Scientist: The target is the flagellar secretion chaperone FliS from Eubacteriales: MNNAFSAYKKQSVTTLTPGEIVVRLYQEAERQLNRASYYIPLKNYEETNKALIKAQDVINALRSCLDMKIPVSKNLDSLYEYFNREIVEANVKKDKAKVDALLPMIAELREAFTEINSMSKEQMEAQEKSAQPAMQEQA

The starting nanobody, numbered sequentially along its chain, is: EVQLVESGGGLVQPGRSLTLSCAASGFTVSSFIMGWYRQAPGKQRELVAAIAGSFTLYADSVKGRFTISRDNAKNSIYLQMNSLRPEDTALYYCAAWQLFSDEDYWGQGTQVTVSS

Here is the predicted structure of the unmutated complex.
């Protein structure tokens, strides 16, 4: 799973936020899936439907913000389409197990983006430090 | 050509409100993660608010006072800033990016000064 993200582009020192926003979107999808997982056995289908629709909205937000010129985005777009189909089926059948099966997959994506964000910050700090000494060693 | 043009900054008294606008051209705002950032003198640039799809997020320091919104028909985003404080004084930037893209886009910024 993490190999698809190993090519994550290094951002300039002034643009650290795309990864933080993405992590927050995955967290929201997880929150809504957990709410649905809670309400299904209680037969609270109004709250189940609301939660699953919001989870779909989050997945669609992520999907709409992919740069489709980048190859890894096509893989992720297909995965998001799969998630949407599974959420729809879970909602139609009120199937808690299908909801619960999505949670670890989304958590893996959130963890991958969290790791990428941490690496980007460390790389920026290292780049700033090496740029100062490296001015002496040109040539 | 991609452009982000901010407007609406100015000098206001504490407790008052301002609305910042960011008009985008060259891309569709609904296909980007859009954000407002600010940089006060001597401080690092920080995220203020962001919007992607129907979802918004805010820095803790502005939560409850600021609201980000998007108007797809005008291809614009807005920042409604209520209950302004002197610590909100900063140069405010509109920014846009996509997942995995090489490129991010920034406006030139609009100054907000909160002072009596």
């Amino acid at each position: 799973m993490n190999n698809a993200f190993s090519a994550y582009k290094k951002q300039s020192v002034t643009t650290l936020t795309p990864g933080e926003i993405v992590v927050r979107l995955y967290q929201e999808a997880e929150r809504q899936l957990n709410r649905a997982s809670y309400y299904i056995p209680l037969k609270n289908y109004e709250e189940t439907n609301k939660a699953l629709i919001k989870a779909q909205d989050v997945i669609n937000a992520l999907r709409s913000c992919l740069d489709m010129k980048i190859p890894v985005s096509k893989n992720l777009d297909s995965l998001y389409e799969y998630f949407n189909r599974e959420i729809v089926e879970a909602n139609v059948k009120k199937d808690k197990a299908k909801v619960d099966a999505l949670l670890p997959m989304i958590a893996e994506l959130r963890e991958a983006f969290t790791e990428i964000n941490s690496m980007s910050k460390e790389q920026m700090e290292a780049q700033e430090k090496s740029a100062q000494p490296a001015m002496q060693e040109q040539a | 050509e991609v452009q982000l043009v901010e407007s609406g900054g100015g000098l206001v008294q504490p407790g008052r409100s301002l609305t910042l606008s960011c008009a985008a051209s060259g891309f569709t705002v609904s296909s980007f993660i859009m954000g407002w950032y600010r940089q006060a003198p001597g401080k690092q640039r920080e995220l203020v608010a962001a919007i992607a799809g129907s979802f918004t997020l805010y820095a803790d320091s502005v939560k409850g006072r600021f609201t980000i919104s998007r108007d797809n028909a005008k291809n614009s985003i807005y920042l409604q800033m209520n209950s302004l404080r002197p610590e909100d004084t900063a140069l405010y930037y509109c920014a846009a990016w996509q997942l995995f893209s090489d490129e991010d886009y920034w406006g030139q910024g609009t100054q907000v000064t909160v002072s009596s």

Colleague: Every structure and outcome here is computed, with nothing measured in a lab.

Scientist: In the first trial, is binding tighter or looser after Q98S in the binder's CDR3?

Colleague: Far looser, by prediction. Q98 lies against target C65, L66 and D67, and with serine the model cannot place the binder reliably. Serine may be too short to cover that stretch. The starting design remains the parent sequence.

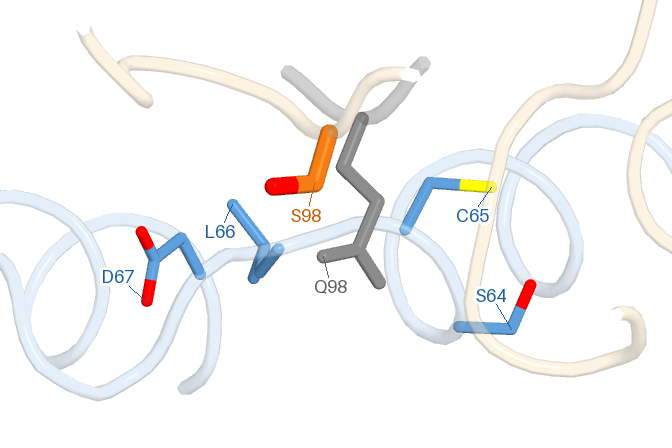
Q98S beside target S64, C65, L66 and D67, with the old side chain gray, the new one orange and target residues blue. In every panel, a dashed line is a polar contact in that particular model; the text goes by what most predictions agree on, which may be fewer bonds.

Scientist: Suppose A52I in CDR2 comes with F100N and S101E in CDR3. What happens to binding?

Colleague: Predicted binding decreases. I52 gains contact with target I21, L25 and A61. But F100 fills a largely hydrophobic patch including target L66, V72, L76 and F113, where N100 keeps only V72. E101 replaces a hydrogen bond to target D67 with a nearby like charge, and binder L99 loses its backbone bond to D67. Lost burial and repulsion are both plausible causes, though neither is isolated.

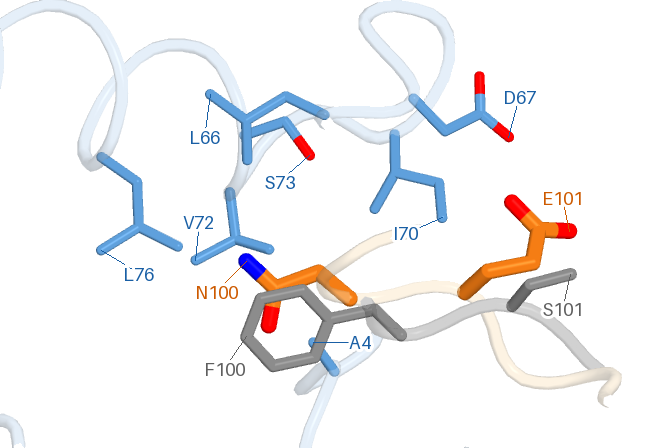
F100N and S101E near target L66, D67, I70, V72 and L76.

Scientist: Does S101K improve recognition of the target?

Colleague: No, modelled recognition is about the same. Lysine forms a salt bridge with target D67, and the pose shifts, bringing binder L47 against target L16. Meanwhile, binder L99 loses its backbone bond to D67, and F100 leaves target S73. The gains and losses may cancel.

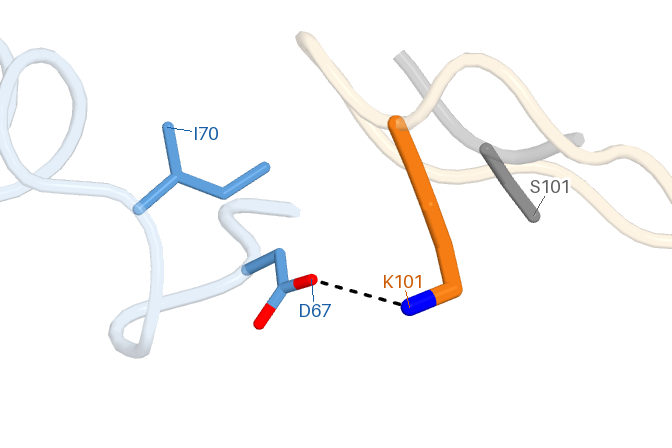
S101K with target D67 and I70.

Scientist: Tighter or looser after F55Y in CDR2, together with W97L and F100Y in CDR3?

Colleague: Predicted to be much looser. In the parent sequence, F55 meets target L25, E28, D57 and V58, W97 rests on target T17 and P18, and F100 occupies the hydrophobic patch. The variant yields no trustworthy complex, so contacts cannot tell us which mutation does the damage.

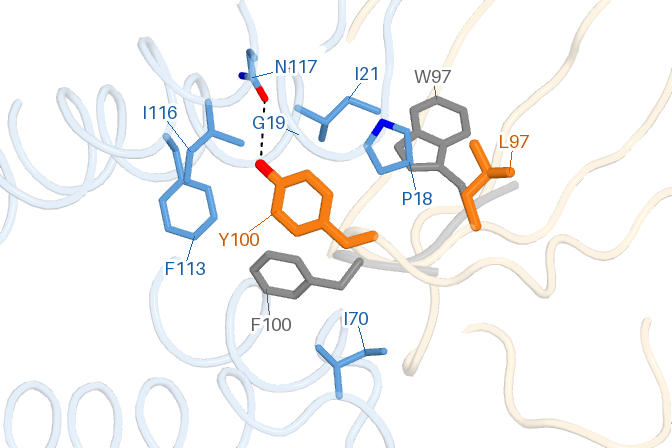
F100Y and W97L with target P18, I21, I70 and F113.

Scientist: What happens to binding with S54H in CDR2?

Colleague: It is expected to stay put. Serine only grazes target D57, and histidine finds no lasting partner, so this position seems to contribute little.

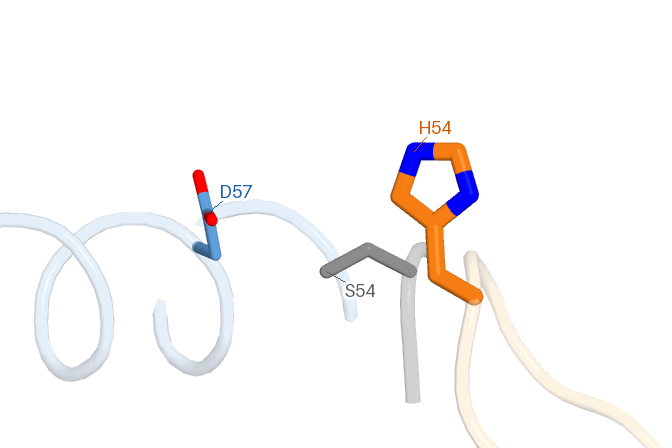
S54H with target D57.

Scientist: Does I33E in CDR1 confer better recognition?

Colleague: No, predicted recognition worsens sharply. I33 sits against target I21 and C65, and with glutamate no dependable binding arrangement emerges. Burying a charge against those nonpolar side chains is probably costly.

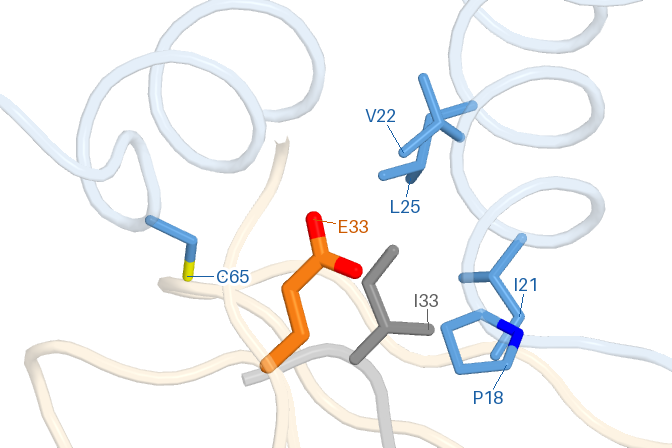
I33E among target P18, I21, V22, L25 and C65.

Scientist: Is binding tighter or looser after A52W?

Colleague: Far looser in the prediction. The binder's alanine lies just within reach of target L25, A61 and C65, while tryptophan leaves the model without a convincing complex. The gap is probably too narrow for so large a ring.

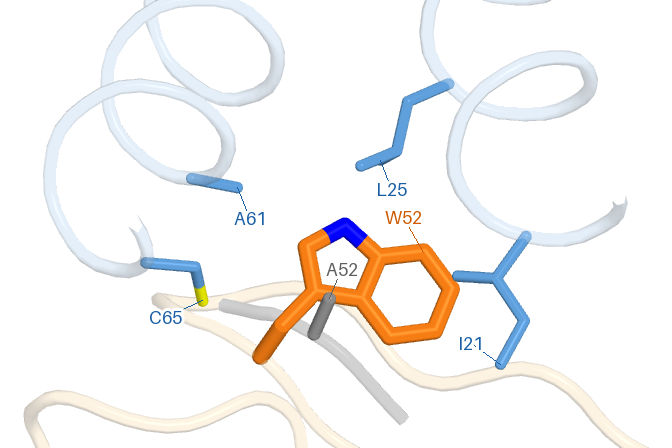
A52W with target I21, L25, A61 and C65.

Scientist: The parent sequence is still the starting design, then. What happens if it takes W97F?

Colleague: Predicted binding increases. Tryptophan contacts target T17 and P18, whereas phenylalanine, in a shifted pose, contacts P18 and I21. The smaller, wholly nonpolar ring may fit better where that target loop enters a helix. W97F is carried forward.

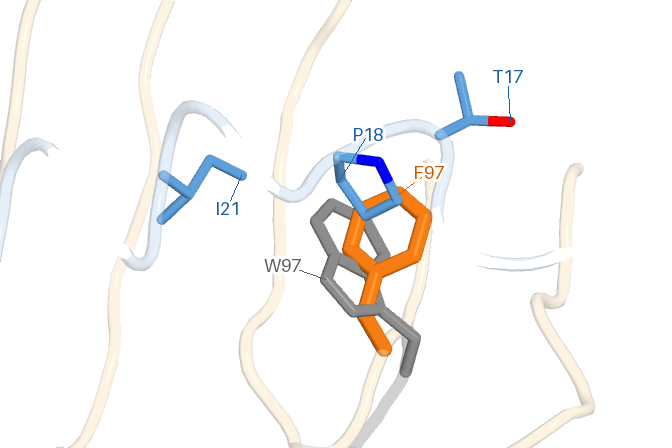
W97F with target T17, P18 and I21.

Scientist: Does F32L in CDR1 improve recognition?

Colleague: No, computed recognition worsens. Either residue only brushes target C65, so direct contact doesn't explain it. Elsewhere, binder F97 loses target I21 and binder Q98 loses C65, which suggests that the ring at 32 helps position CDR3.

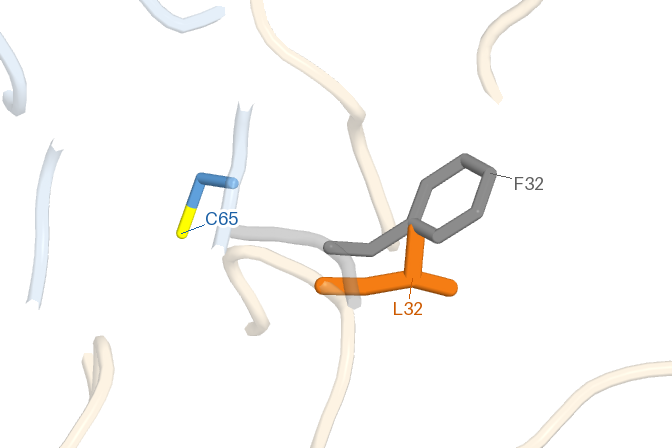
F32L with target C65.

Scientist: Tighter or looser after F100L?

Colleague: Tighter, as modelled. Leucine keeps target L66, V72, S73, L76 and F113 while giving up Y8 and I70. As the pose shifts, binder Q98 gains target L66 and binder L99 gains target Y80, although binder Y58 loses a backbone hydrogen bond to target R24. A smaller hydrophobic side chain may let its neighbours settle closer. F100L joins W97F in the parent sequence.

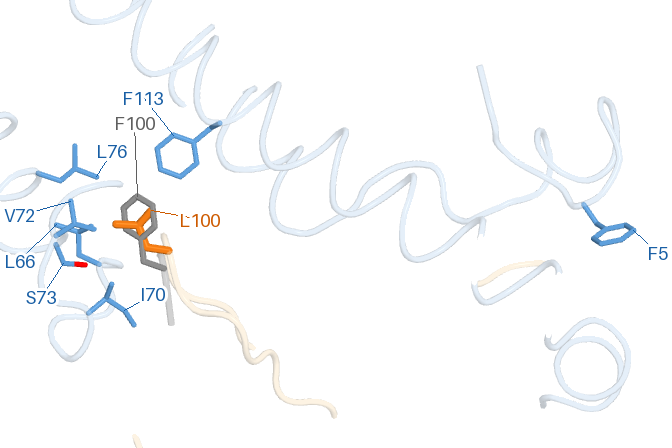
F100L among target L66, I70, V72, S73, L76 and F113.

Scientist: Say L57Y goes into CDR2. What happens to binding?

Colleague: Predicted binding hardly moves. Tyrosine keeps leucine's contact with target R24 and adds a hydrogen bond to it. The pose adjusts, with binder L100 reaching target Y8 and binder Q98 leaving target C65. The new bond may merely replace one to water, and the mutation isn't kept.

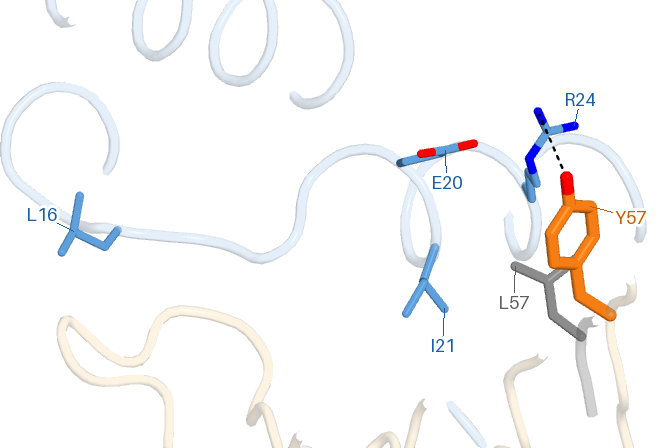
L57Y with target L16, E20, I21 and R24.

Scientist: Do F32Y, F55V and D104S, one in each CDR, together improve recognition?

Colleague: Yes, predicted recognition improves greatly. F55 by now contacts target L25 and E28, while V55, in a shifted pose, nestles against L25, D57, V58 and A61. D104 scarcely reaches target P18, whereas S104 hydrogen bonds to the backbone of target L16. Y32 retains a ring and still only skims target C65. Binder L47, L57 and L100 also gain target E20, L25 and Y8, respectively.

Compact valine may seat better against the helices, and serine may suit the loop backbone better than a charged group does. No mutation can be credited alone, and all three enter the parent sequence.

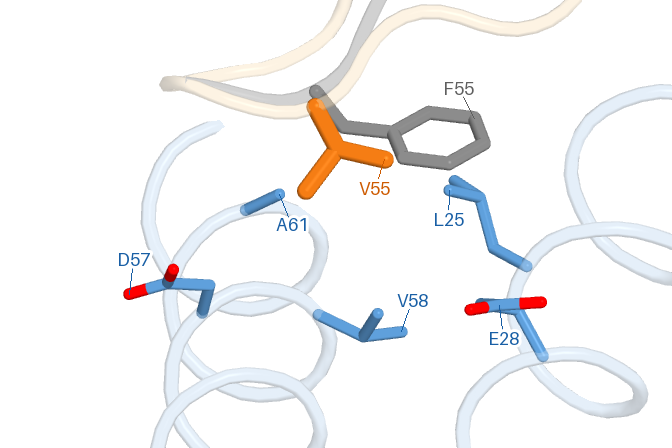
F55V with target L25, E28, D57, V58 and A61.

Scientist: Is binding tighter or looser after L99Y in CDR3?

Colleague: Looser, the model predicts. L99 sits among target V22, L62, L66, L76, Y80 and F113, with backbone bonds to C65 and D67. Tyrosine keeps all that and adds hydrogen bonds to target Y26 and Y80. However, binder Q98 loses target L66 and binder L100 loses target V72. The larger side chain may displace its neighbours at a cost the new bonds don't repay.

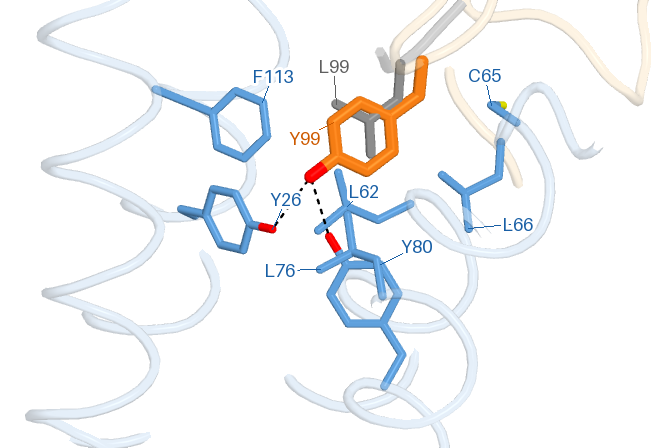
L99Y among target Y26, L62, L66, L76, Y80 and F113.

Scientist: And what does A59L in CDR2 do to binding?

Colleague: Computed binding stays about level. Both side chains lie at the fringe of target R24, so the added bulk appears to find nothing to cover.

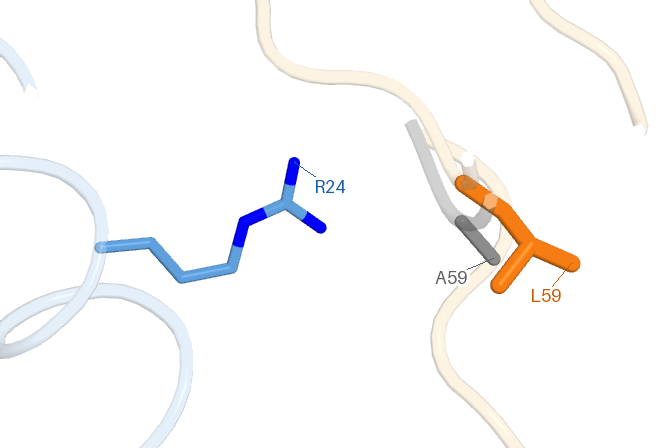
A59L with target R24.

Scientist: Does S101N confer better recognition?

Colleague: No, it is essentially unaffected in the prediction. Asparagine preserves serine's hydrogen bond to target D67 and also touches target I70, with no evident benefit. Serine stays.

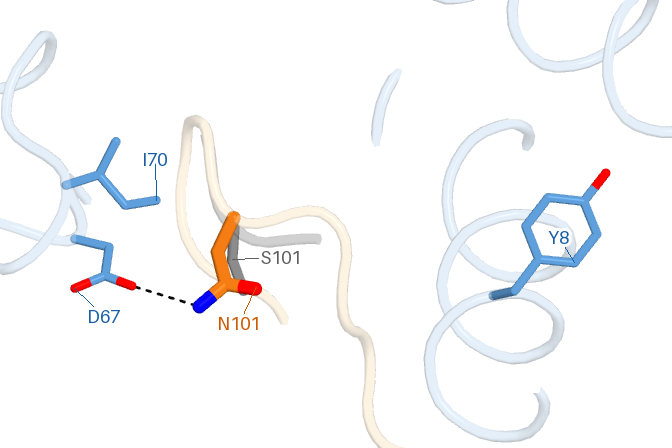
S101N with target Y8, D67 and I70.

Scientist: Tighter or looser after L100H?

Colleague: Predicted to be looser. Histidine holds on to target V72, L76 and F113, but loses Y8, L66 and S73, along with the backbone hydrogen bond to Y8. A polar ring probably suits this greasy patch poorly, consistent with the earlier combinations containing asparagine or tyrosine here.

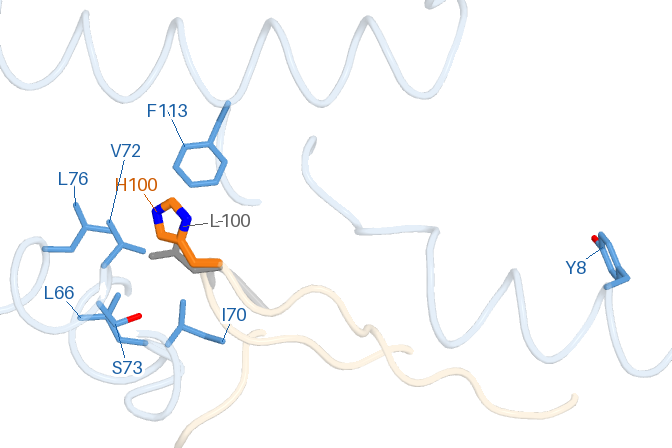
L100H among target Y8, L66, V72, S73, L76 and F113.

Scientist: If D102H is introduced in CDR3, what happens to binding?

Colleague: Modelled binding is much the same. Histidine still lies against target T15 but lacks the backbone hydrogen bond to it seen with aspartate, suggesting that this bond matters little. The parent sequence is unchanged.

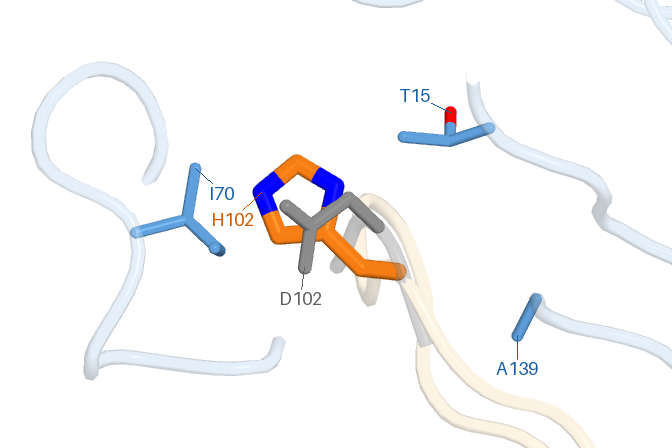
D102H with target T15, I70 and A139.

Scientist: Which design comes out best overall?

Colleague: The one carrying F32Y, F55V, W97F, F100L and D104S. Its interface is confidently modelled, and it is predicted to bind far better than the start: EVQLVESGGGLVQPGRSLTLSCAASGFTVSSYIMGWYRQAPGKQRELVAAIAGSVTLYADSVKGRFTISRDNAKNSIYLQMNSLRPEDTALYYCAAFQLLSDESYWGQGTQVTVSS

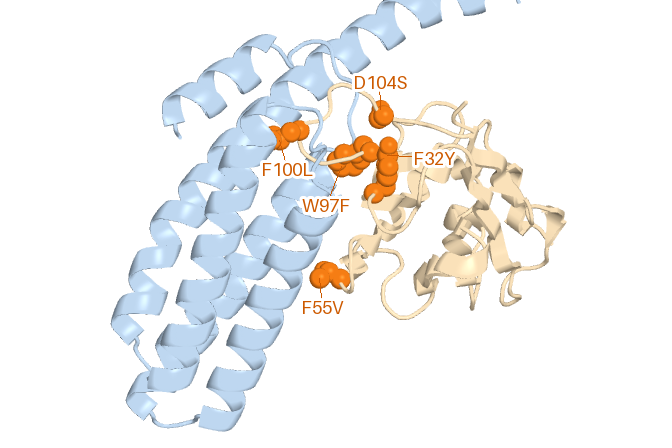
The whole final complex, with the target pale blue, the binder pale orange and side chains that differ from the start as orange spheres.

Scientist: So what does this target want from a binder?

Colleague: The predictions favor a CDR3 that pairs its backbone with target C65 and D67 and sets moderately sized hydrophobic side chains into the patch around target L66, L76 and F113. Leucine does best among the residues tried at binder 99 and 100. Flanking them, the preference is for glutamine at 98 and a partner for target D67 at 101, where serine, asparagine and lysine fare alike.

Around target I21, the favored binder residues are nonpolar I33 and F97, with an aromatic ring at 32 as a likely support and a small side chain at 52. Valine at 55, facing the target helices, and serine at 104, facing the backbone of target L16, are favored as part of a set with Y32.

The predictions argue against a negative charge at binder 33, a large ring at 52, leucine at 32, serine at 98, tyrosine at 99 and polar residues at 100, and more tentatively against an acid at 101. The mutations tried at 54, 57, 59 and 102 make little difference. On this surface, an extra hydrogen bond or salt bridge seems to count for less than a snug hydrophobic fit that leaves neighbouring residues in place.